Nanobody Edits Against a Four Helix Bundle Protein

The target is a four helix bundle protein from a Halobacteriovoraceae bacterium.

Target sequence: MSKKFRTLDLSIEQYQAIKKLKLKGEIRSQIERAALSVCLNLQEGNAKLTQKERRRFFNIAYASQCEVQLVLKLENIADLEELANSVGGHCYRLQHRTQGH

Starting nanobody, numbered sequentially along the chain: EVQLVESGGGLVQPGGSLRLSCAASDYTFSRLAFGWYRQAPGKGREFVAAIFASGTTLYADSVKGRFTISRDNSKNTVYLQMNSLRAEDTAVYYCAAYKPGERLTEYWGQGTQVTVSS

All structures and binding outcomes here come from computation, not measurement.

Q: The first design makes G101A and L104E in the binder's CDR3. G101 hydrogen bonds through its backbone to target Y62, and L104 rests against target Q69. Is this a predicted gain of binding?

A: No, it is a large predicted loss, so the starting sequence remains the working design. The variant finds no reliable placement on the target. A methyl group may crowd the loop at 101, or a charge may be unwelcome at 104.

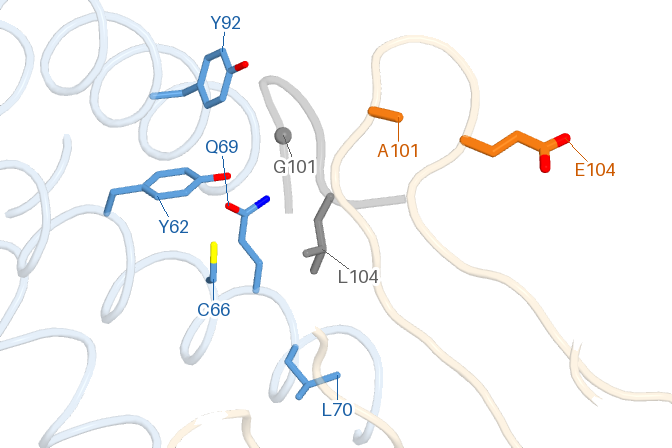
G101A and L104E overlaid on the earlier pose near target Y62, Q69 and L70, with old side chains gray, new ones orange and target residues blue. In every panel, a dashed line is a polar contact in that particular model; some don't hold up in repeat predictions, and the text doesn't count them.

Q: G101D comes with E102S. Beside the glycine's bond to target Y62, binder E102 lies against target Y92 and forms a salt bridge with R93. Would the modelled complex be more or less stable?

A: Much less stable, with no convincing pose. Serine cannot form the salt bridge, and an aspartate one position earlier apparently does not compensate.

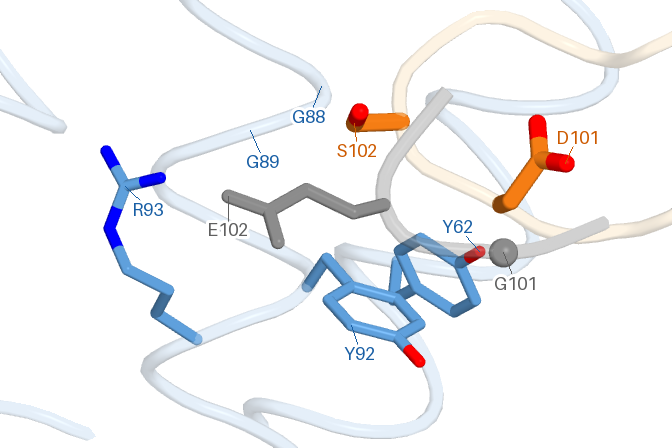
G101D and E102S near target Y62, Y92 and R93.

Q: G101D now accompanies L58D in CDR2, where the leucine touches target E26, I27 and Q30. Is the prediction gain, loss or neutral?

A: Loss, and a large one, leaving the binder's position uncertain. Aspartate would put a negative charge near target E26 and the nonpolar I27, though the edit at 101 could also be responsible.

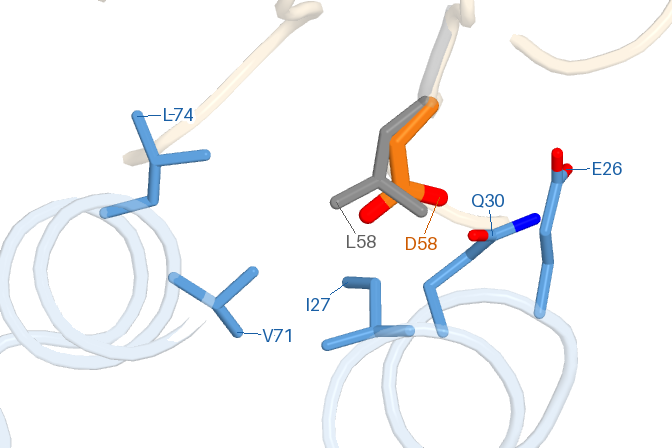
L58D overlaid on the earlier pose near target E26, I27 and Q30.

Q: Suppose the working design acquires T56L and L104E. Binder T56 only grazes target Q30, while L104 contacts target Q69. Which way is binding expected to move?

A: Sharply downward, and no dependable complex emerges. Both designs containing L104E fare badly, which suggests that 104 prefers a hydrophobic side chain, although the edit never appears alone.

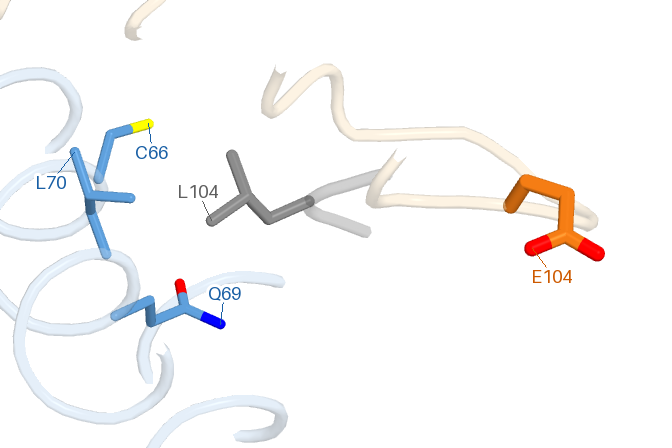
L104E overlaid on the earlier pose near target C66, Q69 and L70.

Q: Y59R and Y98R replace binder tyrosines. Y59 brushes target E26, and Y98, in CDR3, lies against target L70 and K73. Should we expect a gain of binding?

A: No, predicted binding falls steeply and the pose becomes unreliable. Arginine at 98 would trade an aromatic surface for a positive charge beside target K73, a plausible source of repulsion.

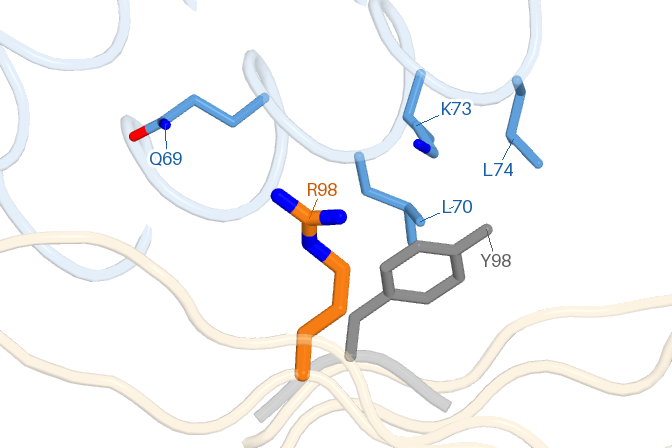
Y98R near target L70, K73 and L74.

Q: The next design combines Y27R and F52Y. Binder Y27, in CDR1, has no lasting target contact, while F52, in CDR2, sits against target E67 and L70. Would the predicted complex be more or less stable?

A: More stable, and both edits enter the working design. Y52 keeps the ring's contacts and adds a hydrogen bond to target Q30, which the backbone of binder T57 now bonds to as well. R27 stays out of steady contact. The added hydroxyl is the likelier explanation, though the edits are not separated.

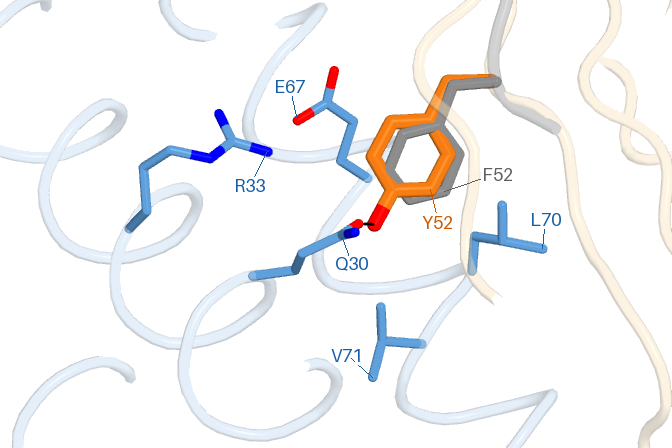
F52Y near target Q30, E67 and L70.

Q: Y52W and E102F introduce larger rings. Binder Y52 bonds to target Q30 and touches E67 and L70, while binder E102 contacts target Y92 and pairs with R93. Does the model give gain, loss or neutral?

A: A heavy loss, without a credible pose. Tryptophan lacks the hydroxyl and may be too bulky here, and phenylalanine gives up the charge that complements target R93.

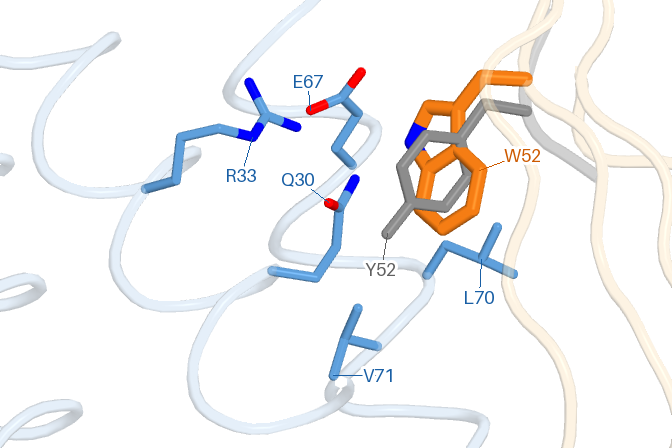
Y52W near target Q30, E67 and L70.

Q: Imagine adding L58R and Y98V. Binder L58 meets target E26, I27 and Q30, and binder Y98 meets target L70 and K73. Where would predicted binding go?

A: Far downward, with the binder no longer placed reliably. Arginine could in principle pair with target E26, but may be too long for this spot. Valine probably covers less of target L70 than tyrosine does.

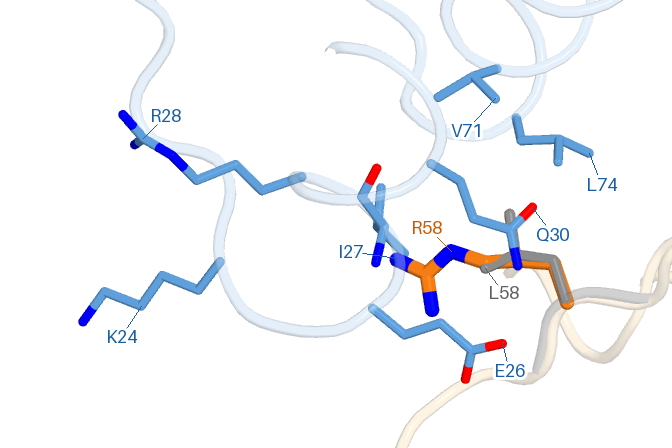
L58R overlaid on the earlier pose near target E26, I27 and Q30.

Q: L58Y arrives with R103Y. The leucine contacts target E26, I27 and Q30, and the CDR3 arginine leans on target N85. Does this count as a predicted gain?

A: No, it is a severe predicted loss, and the pose is in doubt. With aspartate, arginine and tyrosine all appearing in poorer designs, position 58 may dislike both charge and bulk, though each has a companion edit.

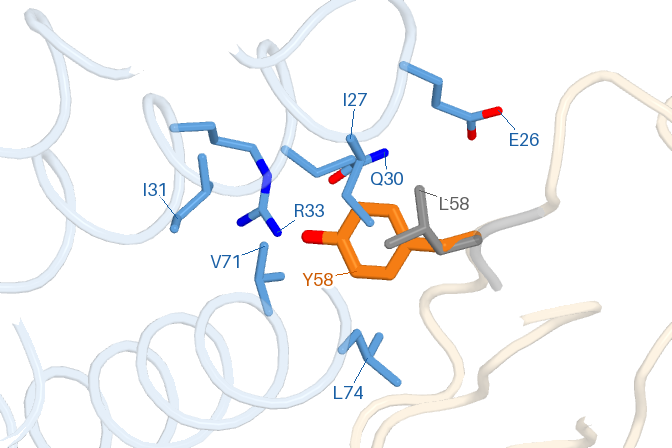
L58Y near target E26, I27 and Q30.

Q: Y59D and R103V alter a faint contact with target E26 and a contact with target N85, respectively. Is the computed complex more or less stable?

A: Far less stable. Neither new residue touches the target consistently. Such modest contact changes hardly explain the drop, so the original residues may also support the binder's own shape.

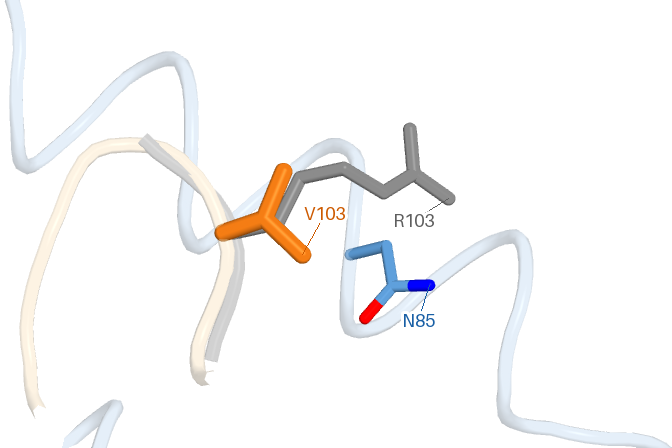
R103V near target N85.

Q: Y98N and E102M both fall in CDR3. Binder Y98 rests on target L70 and K73, while binder E102 touches target Y92 and salt bridges to R93. Is predicted binding a gain, a loss or neutral?

A: A major loss, with no trustworthy pose. Asparagine offers little nonpolar surface, and methionine has roughly glutamate's length without its charge. Either could weaken the loop's hold.

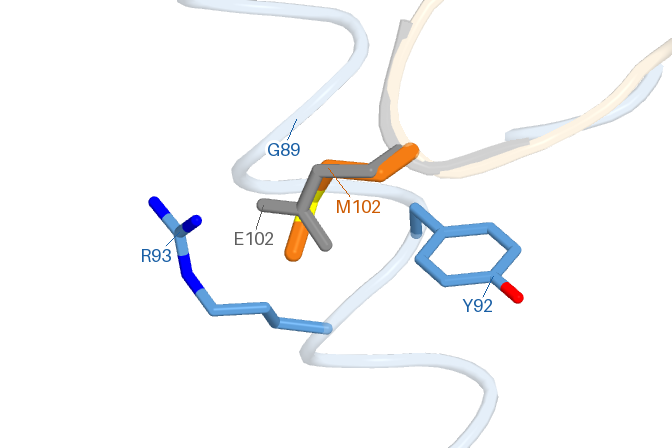
E102M near target G89, Y92 and R93.

Q: Say the working design takes T57Y and P100A. Binder T57 bonds through its backbone to target Q30, and binder P100 sits against target Y62. In which direction does modelled binding move?

A: Upward, and both edits are kept. Y57 retains the backbone bond. A100 gains a backbone hydrogen bond to target Y62 and packs against Y62, Q65 and C66. Binder R31 now touches target N59 and Y62 and hydrogen bonds to Q95. Meanwhile, binder Y37 and A50 leave target L74, and binder Y52 loses its bond to target Q30.

Replacing proline frees a backbone NH and loosens the loop, which may let the binder settle differently. The tyrosine could contribute too.

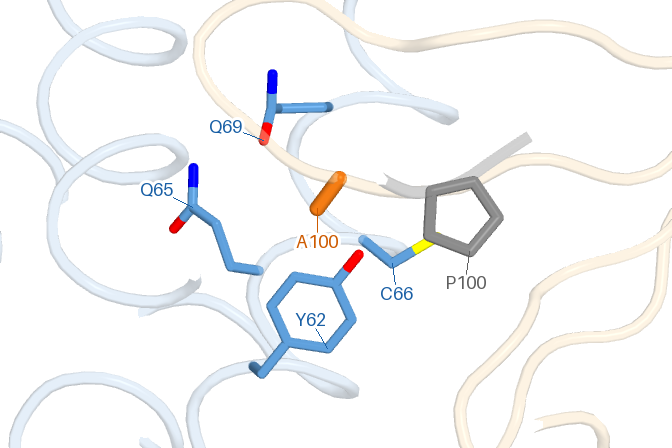
P100A near target Y62, Q65 and C66.

Q: G101N is paired with E102K. The backbone of binder G101 now bonds to target Q69 and G89. Binder E102 has a backbone bond to target N85 and its salt bridge with R93. Is a gain of binding predicted?

A: No, the prediction is a loss, and the working design stands. N101 keeps the bond to target G89 and touches Y92, but loses the bond to Q69. K102 still bonds to target N85, yet brings a positive charge close to R93. Turning attraction into repulsion probably accounts for part of the decline.

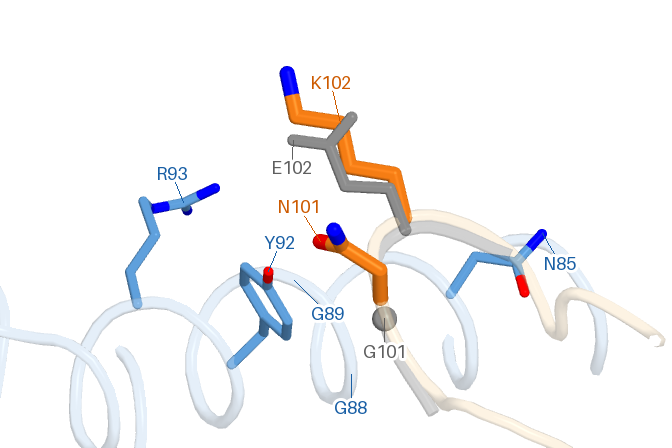
G101N and E102K near target N85, G89, Y92 and R93.

Q: Consider A33S with K99L. Binder A33 lightly touches target C66 and L70, and binder K99 skims target Y62 and C66. Would the modelled complex become more or less stable?

A: Much less stable. S33 keeps its faint contacts, while L99 grazes only target Y62. Binder R31 and A100 lose contact with target N59 and Q65, respectively, although binder Y37 regains target L74 and binder K64 salt bridges to target E26. The binder seems to shift, but the contacts do not account for so large a drop.

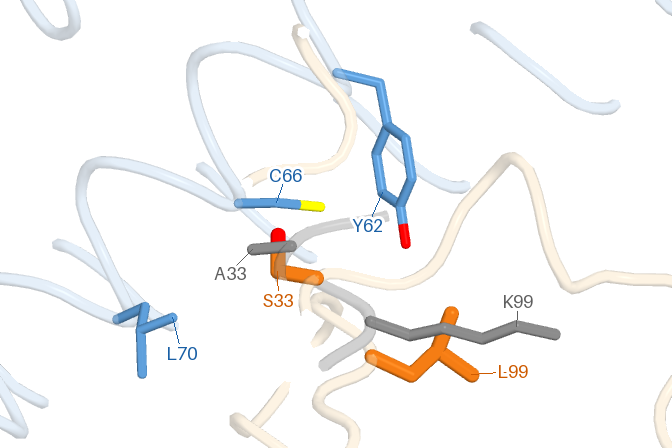
A33S and K99L near target Y62, C66 and L70.

Q: R31K comes with E106Y. Binder R31 lies against target N59 and Y62 and bonds to Q95, while binder E106 forms a salt bridge with target K73. Is the computed result gain, loss or neutral?

A: A large loss, with no well-defined pose. Lysine keeps the charge but lacks arginine's flat, hydrogen-bonding tip, and tyrosine cannot form the salt bridge. Either change might be enough.

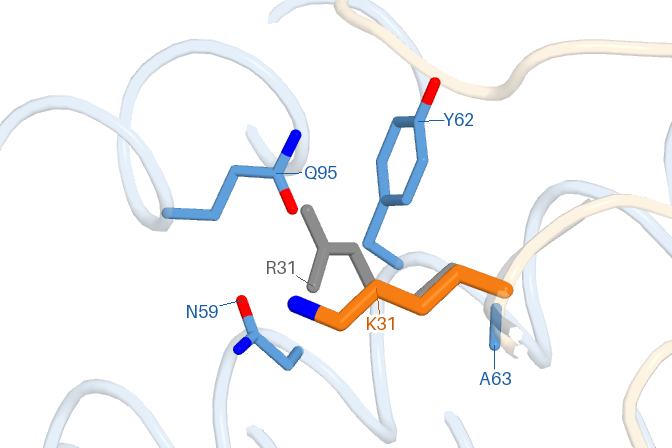
R31K overlaid on the earlier pose near target N59, Y62 and Q95.

Q: What if the working design acquires A50V and L58P in CDR2? Binder A50 scarcely reaches target L70 and L74, and binder L58 rests on target I27. Which way should predicted binding go?

A: Upward, and both edits carry forward. V50 packs against both target leucines, and P58 keeps the contact with I27. Binder Y52 regains its bond to target Q30, and the backbone bond to Q30 passes from binder Y57 to T56. Y57 now touches target I27, while binder A100 loses target Q65.

Valine probably fills a hydrophobic gap, and the compact, uncharged proline may set the loop in a useful shape. Their separate effects are unknown.

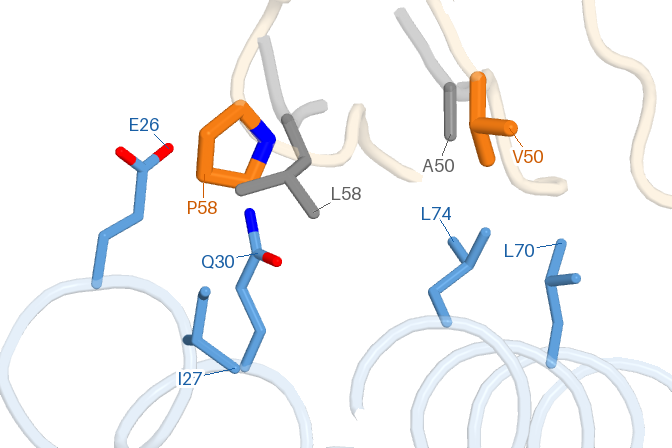
A50V and L58P near target I27, L70 and L74.

Q: Y52F and Y57T restore starting residues. Binder Y52 bonds to target Q30 and contacts E67, L70 and V71. Binder Y57 lies against target I27, L74 and E75 and hydrogen bonds to E75. Should this be considered a predicted gain?

A: No, it is a large predicted loss, and neither edit is kept. The modelled binder moves to another surface, with F52 against target I12, Y15, L36 and C39, and T57 making no steady contact. Binder V50, T56 and P58 lose target L74, Q30 and I27, respectively. Since the starting design accommodates F52 and T57, the tyrosines probably matter in the context of the remodelled loop.

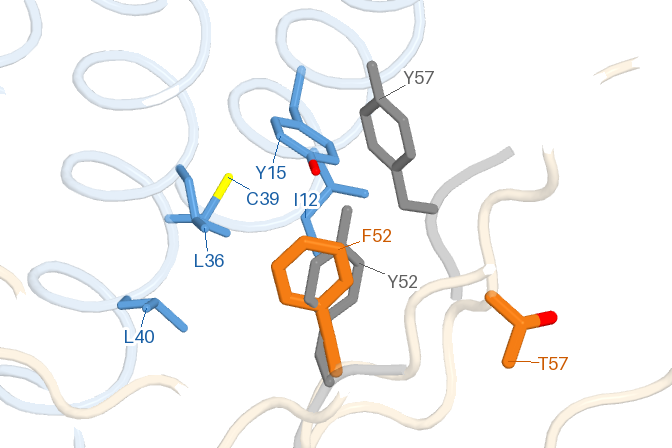
Y52F and Y57T near target I12, Y15, L36 and C39, with the earlier binder overlaid on the new pose.

The best design overall carries Y27R, A50V, F52Y, T57Y, L58P and P100A. It is predicted to bind far better than the start, with a confidently modelled interface.

Final sequence: EVQLVESGGGLVQPGGSLRLSCAASDRTFSRLAFGWYRQAPGKGREFVAVIYASGTYPYADSVKGRFTISRDNSKNTVYLQMNSLRAEDTAVYYCAAYKAGERLTEYWGQGTQVTVSS

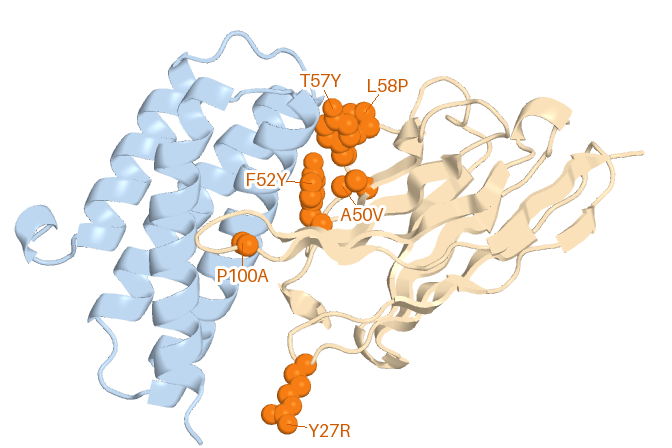
The final complex, with the target pale blue, the binder pale orange and side chains that differ from the start as orange spheres.

Q: What does this target want from a binder?

A: The predictions favor nonpolar cover over target I27, L70 and L74, supplied by binder F47, V50, P58, Y98 and L104. They favor tyrosines at binder 52 and 57, which combine packing with hydrogen bonds to target Q30 and E75.

In CDR3, small residues at 100 and 101 appear to let the backbone bond to target Y62, Q69 and G89. Glutamates at binder 102 and 106 complement target R93 and K73, and arginine at binder 31 reaches target N59, Y62 and Q95.

The predictions disfavor charge or large rings at binder 58, a side chain at 101, replacing Y98, charge at 104 and giving up either salt bridge. Lightly contacting binder positions such as 33, 59 and 99 are not necessarily safe to change. Because every edit comes paired with another, these preferences remain inferences.